The starting design is a 69-residue minibinder that lays two helices against the ubiquitin-like protein UBL5. All structures and binding effects described here are inferred by computation, not observed in experiments.

Target: MCSVSKPFLVPTYWSFLRSAPSALLAILGMIEVICNDRIGRKIRVKCNPDDTIADLKKLIAAQCGTRWEKIRIQKWYNTYKDHITLEDYEIKDGMGLELYYN

Starting design: DEEEYERLLRRYKRKLKQRNRLEKVLEEAKKSASEEDKEEIEKYSIEVARNKEFIKENIRKLEEVLKNQ

Computed backbone of the complex, before any changes:
């Protein structure tokens, strides 16, 4: 159970992290999406790429005090579906998304 | 609806635990690293701490929603 002697393993794990910055970013994971609603409010939400669109809606709703089921998220001509992850939609850090309320 | 928020809260608590483990790995790595590697490890430690604060904030928001249910 005790991993306290990890110093012997440090070069291997640290070498992997150091040589693969994209893997480290995947481990750290947080991105910020900028959600623009129709009132002109910009809502900045920290989330992870493995969150689903439904998860993002819940985080938005928790921040804004609305019901997540009433939120529709769009970008250009695409309406994002609840069960798909942010990374599957290739939503990147700093991306602007459009919020609509049903 | 309460069930959906509880599921997301559990997901975010797991994310926090993962970051705590990474933080410990980085702290242990720093103890035995060269001076050059220590500087790089410290940069990652700062990012882990920043990520933890964002995760904690999301946990707090989700807990507030559930508290008002």
């Amino acid at each position: 159970m005790c991993s306290v002697s990890k110093p012997f393993l440090v070069p291997t794990y640290w070498s992997f992290l150091r040589s693969a910055p994209s893997a480290l970013l995947a481990i750290l994971g947080m991105i910020e999406v900028i959600c623009n609603d129709r009132i002109g409010r910009k809502i900045r939400v920290k989330c992870n790429p493995d969150d689903t669109i439904a998860d993002l809606k819940k985080l938005i709703a928790a921040q804004c005090g609305t019901r997540w089921e009433k939120i529709r998220i769009q970008k250009w001509y695409n309406t994002y579906k609840d069960h798909i992850t942010l990374e599957d939609y290739e939503i990147k850090d700093g991306m602007g998304l459009e919020l609509y309320y049903n | 609806d309460e069930e959906e928020y509880e599921r997301l809260l559990r997901r975010y608590k797991r994310k926090l635990k993962q970051r705590n483990r990474l933080e410990k790995v980085l702290e242990e790595a720093k103890k035995s690293a060269s001076e050059e590697d220590k500087e790089e490890i410290e940069k990652y430690s700062i990012e882990v701490a920043r990520n933890k604060e964002f995760i904690k904030e999301n946990i707090r928001k989700l807990e507030e929603v559930l508290k008002n249910q």

On the binder's first helix, Leu8 rests against target Asp55, Lys58 and Leu59, while Arg11 and Lys15 form salt bridges with an acidic patch comprising target Asp50, Asp51 and Asp55. The second helix runs from target Trp14 past Met30 to Ala62. Each variant is compared with the parent sequence, the best design up to that point.

What does R19M/V25L, in the first helix, do?

Result: Predicted affinity holds steady. Met19 cannot make the arginine's hydrogen bond to the backbone of target Leu28, but it lies against target Ile27 and Leu28, so nonpolar contact may compensate. Leu25 loses the valine's contact with target Tyr13.

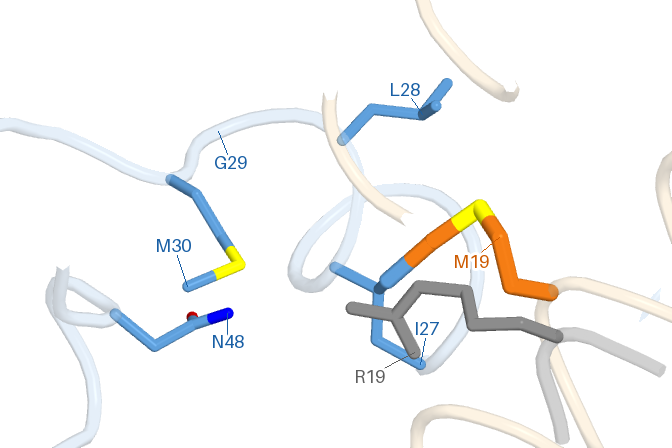
R19M near target Ile27 and Leu28, with the old side chain gray, the new one orange and target residues blue. Only one of the repeated predictions is pictured each time, with dashes for its possible hydrogen bonds; the discussion ignores those that don't recur across predictions.

How does E28H/E47L/K61R, spanning both helices, compare?

Result: There is no clear predicted change. Arg61 keeps the lysine's hydrogen bond to target Gln63 and adds packing there. His28 sits more closely against target Val10, while Leu47, like the glutamate before it, only grazes target Leu28.

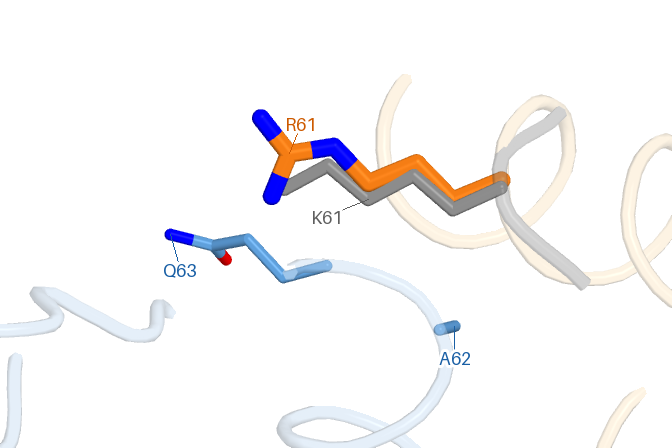
K61R beside target Ala62 and Gln63.

What follows from L8H/R19A in the first helix together with I41M in the second?

Result: Predicted affinity falls sharply. His8 still meets target Asp55 and Leu59 but no longer Lys58, Ala19 loses the arginine's hold on target Leu28, and Met41 stays on target Trp14. A polar ring may fit poorly in the leucine's place, though the shortened side chain at 19 could also contribute.

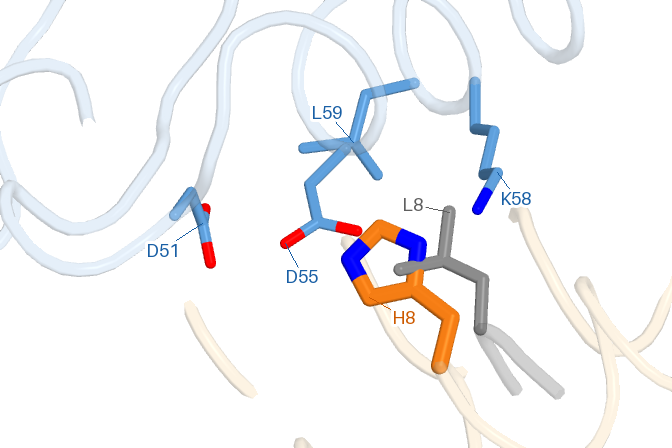
L8H among target Asp55, Lys58 and Leu59.

What happens with E4S/S32D/E40K?

Result: The prediction is about level. Early in the first helix, Ser4 replaces a salt bridge to target Lys58 with a hydrogen bond. In the second, Lys40 gives up the glutamate's contact with target Trp14. Binder position 32 has no lasting contact either way.

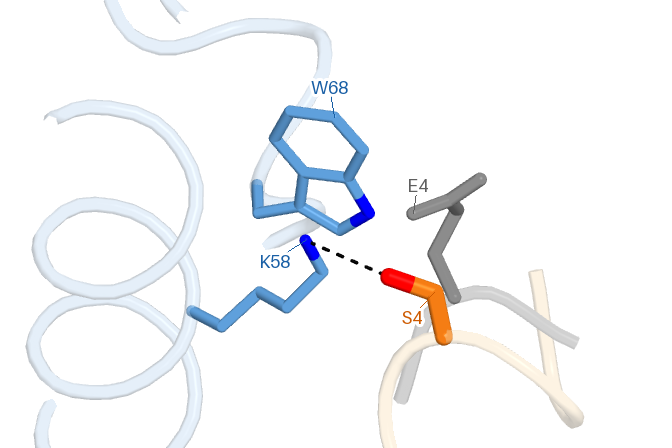
E4S near target Lys58 and Trp68.

How does the first helix respond to E4N/R19Y?

Result: Predicted affinity is essentially unchanged. Asn4 stays against target Lys58 without the salt bridge, again suggesting that this charge pair is dispensable. Tyr19 behaves much like the arginine, covering target Leu28 and hydrogen-bonding to the backbone, now at target Ile27.

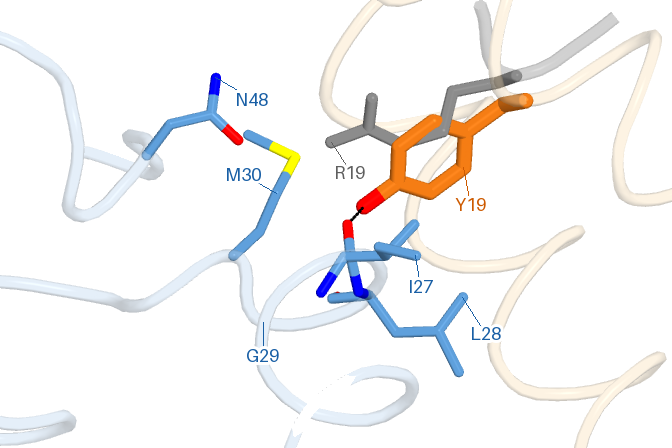
R19Y beside target Ile27 and Leu28.

What is the effect of Y5R/Y12E/K15R, along one face of the first helix?

Result: The predicted loss is large, and the variant cannot be placed reliably on the target. In the parent sequence, Tyr5 lies against target Lys58 and Trp68, Tyr12 hydrogen-bonds to target Asp51, and Lys15 pairs with target Asp50 and Asp51. Glu12 could be repelled by those aspartates, and Arg5 by target Lys58, but neither explanation is tested alone.

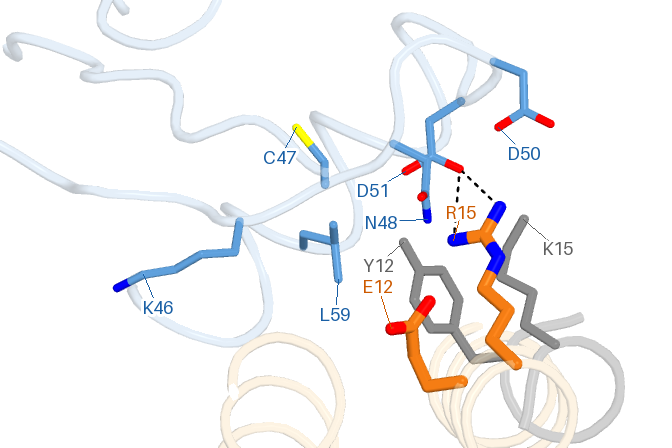
Y12E and K15R near target Asn48, Asp50 and Asp51.

Where does Y12Q/E36T/F54Y leave the design?

Result: Predicted affinity stays about the same. Gln12 loses the tyrosine's contacts with target Asp51 and Leu59 and only brushes Asn48, so losing that ring seems insufficient to explain the preceding result. In the second helix, Tyr54 preserves aromatic contact with target Met30 and Lys46, and position 36 remains off the interface.

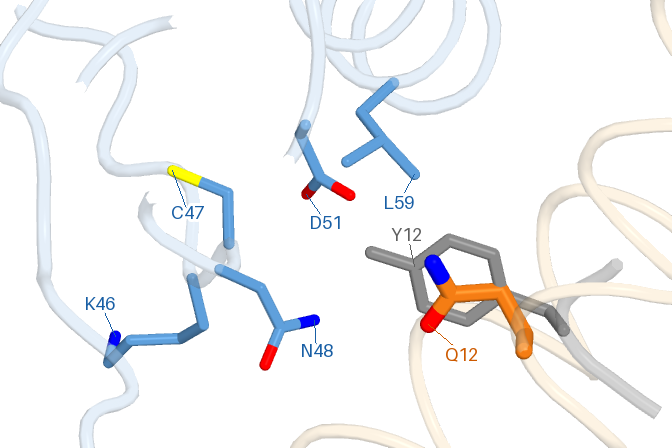
Y12Q near target Asn48, Asp51 and Leu59.

What does E4S/Q69M, at the two ends of the binder, do?

Result: Predicted affinity rises, and this variant becomes the parent sequence. Ser4 loses the salt bridge and only skims target Lys58 and Trp68, while Met69, like the glutamine, makes no lasting contact. Elsewhere, binder Tyr12 gains a hydrogen bond to target Asn48 as binder Lys15 loses one. The contacts do not explain the gain, and E4S appeared earlier in a variant with no predicted benefit.

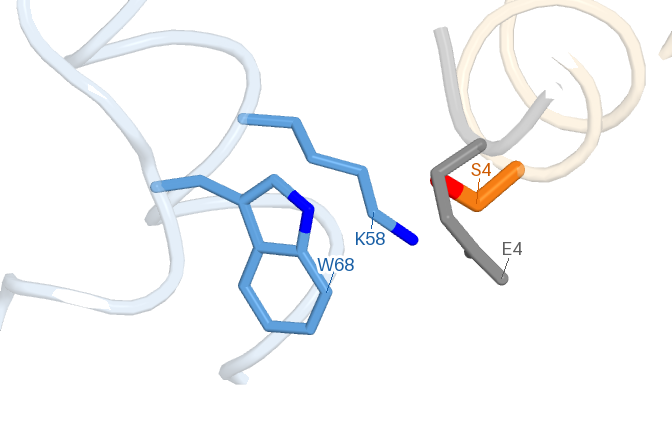
E4S beside target Lys58 and Trp68.

How does Y5F/R19W/K61L fare?

Result: It brings a predicted gain, and all three substitutions are carried forward. In the first helix, Phe5 keeps the contacts with target Lys58 and Trp68 without a hydroxyl. Trp19 trades the arginine's packing and backbone hydrogen bond at target Ile27 for coverage of target Leu25, Leu28 and Gly29. In the second helix, Leu61 loses the hydrogen bond to target Gln63 and just reaches Ala62. A broad ring plausibly suits the leucine-rich surface, but the credit cannot be assigned to one substitution.

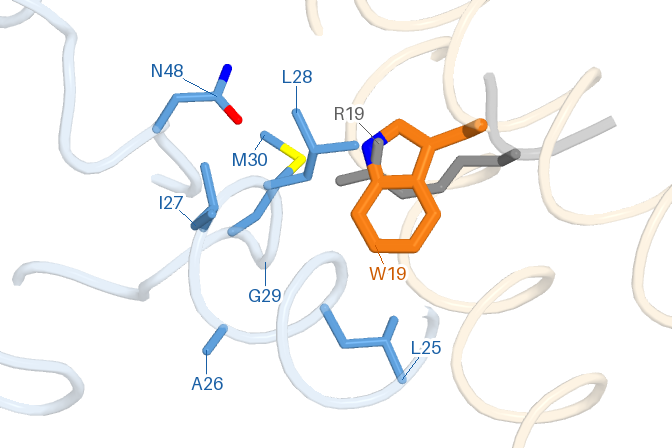
R19W beside target Leu25, Leu28 and Gly29.

What comes of S32T/A33E, around the connecting loop, with F54G in the second helix?

Result: Predicted affinity hardly moves. Gly54 gives up most of the phenylalanine's contact with target Met30 and Lys46. Glu33 newly reaches target Trp14, which might offset that, while Thr32 stays off the interface.

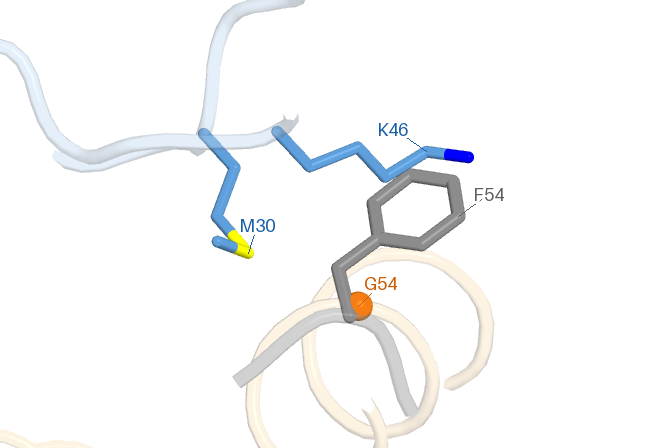
F54G near target Met30 and Lys46.

What does the second helix make of E47M/V65A?

Result: Neither a gain nor a loss is predicted. Met47 reaches target Leu25, where the glutamate had no stable contact. Ala65 still meets target Ala62, so a smaller nonpolar side chain appears adequate there.

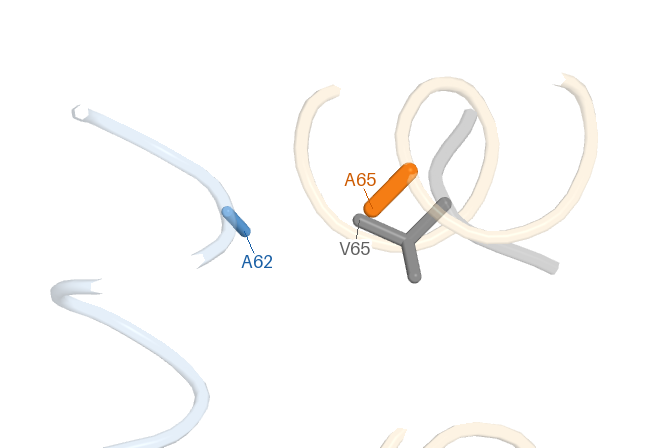
V65A beside target Ala62.

What happens when the first helix carries L8E/A29L?

Result: Predicted affinity falls. Glu8 loses the leucine's contact with target Leu59 and brings a negative charge close to target Asp51 and Asp55. Despite its greater size, Leu29 makes less contact with target Tyr13 than the alanine does. Charge repulsion and lost nonpolar packing are likely causes, although L8E is not isolated.

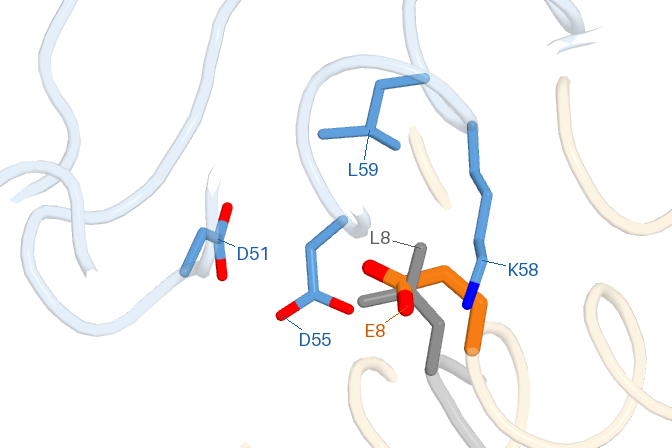
L8E among target Asp51, Asp55, Lys58 and Leu59.

How does F54G/E64R, in the second helix, compare?

Result: The predicted affinity matches that of the parent sequence. Gly54 again largely withdraws from target Met30 and Lys46, and Arg64 adds only a glancing contact with target Ala62. With so little to compensate for it, the ring at 54 appears expendable.

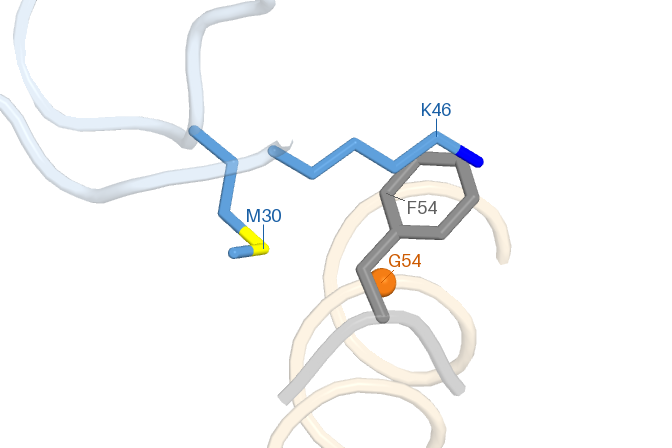
F54G beside target Met30 and Lys46.

What does R11F/Q18R do in the first helix?

Result: Little changes in predicted affinity. Phe11 lies against target Asp50 but cannot form the arginine's salt bridges to target Asp50, Asp51 and Asp55. Position 18 shifts from target Leu28 to Leu24. Those salt bridges may contribute little overall, perhaps because water competes for exposed charges.

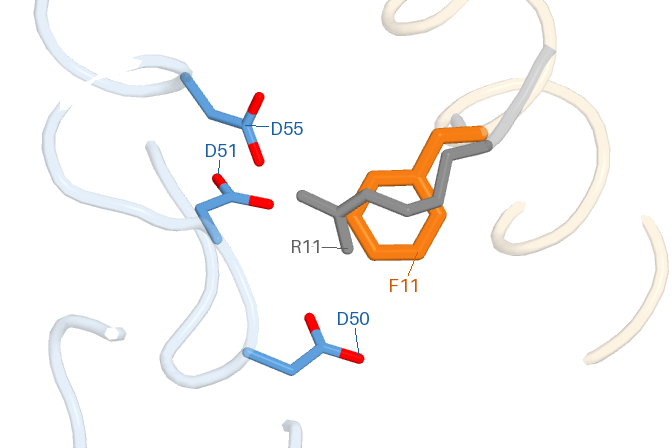
R11F near target Asp50, Asp51 and Asp55.

What is the outcome when S4G/W19N/F54G shrinks side chains in both helices?

Result: Predicted affinity remains comparable. Gly4 only grazes target Lys58, Asn19 target Ile27 and Leu28, and Gly54 target Met30 and Lys46. Binder Leu22 now settles against target Ile27 and Leu28, possibly standing in for the tryptophan. This cautions against crediting Trp19 alone for the earlier predicted gain.

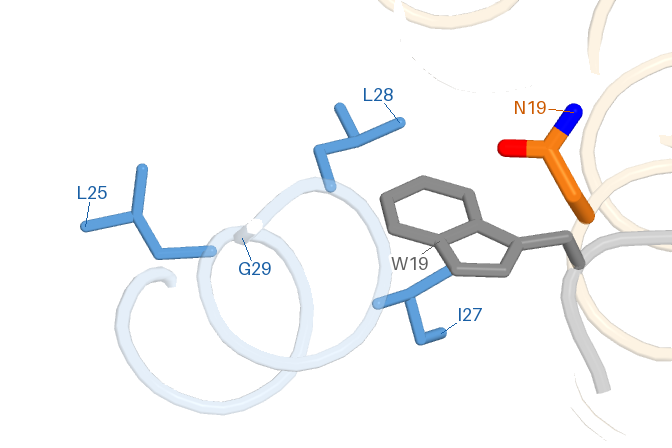
W19N near target Leu25, Ile27, Leu28 and Gly29.

What follows from D1S/S4G/S32T?

Result: No appreciable predicted shift appears. At the binder's N-terminus, Ser1 forms a backbone hydrogen bond to target Glu69, which the aspartate only brushes. Gly4 remains at the fringe of target Lys58, and Thr32 makes no lasting contact.

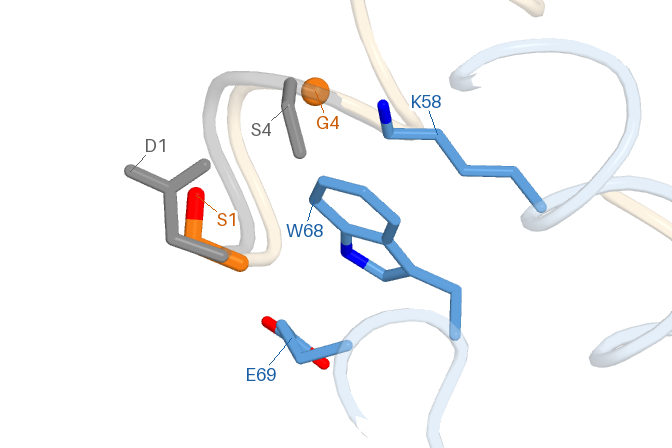
D1S and S4G near target Lys58, Trp68 and Glu69.

The best design overall carries E4S/Y5F/R19W/K61L/Q69M. Its predicted affinity is far higher than that of the starting design, and its interface is modelled with confidence.

Final design: DEESFERLLRRYKRKLKQWNRLEKVLEEAKKSASEEDKEEIEKYSIEVARNKEFIKENIRLLEEVLKNM

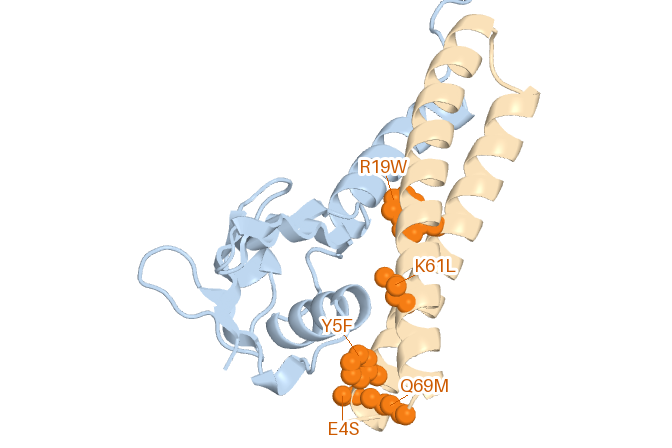
The final complex, with the target pale blue, the binder pale orange and side chains that differ from the start as orange spheres.

For this target, the predictions favor leucine at binder position 8, against target Lys58 and Leu59, and an aromatic ring at 5, against target Trp68. Binder Arg11, Tyr12 and Lys15 complement the target's acidic patch, although 11 and 12 accept uncharged replacements. Tryptophan at 19 suits target Leu25 and Leu28 without being essential. The second helix supplies nonpolar contact through Ile41 and Tyr44 on target Trp14, Ile55 on target Met30 and Leu62 on target Leu59, plus hydrogen bonds from Asn51 and Asn58 to the target backbone. Of these, only position 41 is varied, so their importance rests on the modelled structure. Binder positions 4, 32 and 54 are permissive.

The predictions argue against histidine or glutamate at binder position 8, new acidic side chains facing the target's aspartates, and the combination Y5R/Y12E/K15R. Because every variant contains several substitutions, these preferences remain inferences.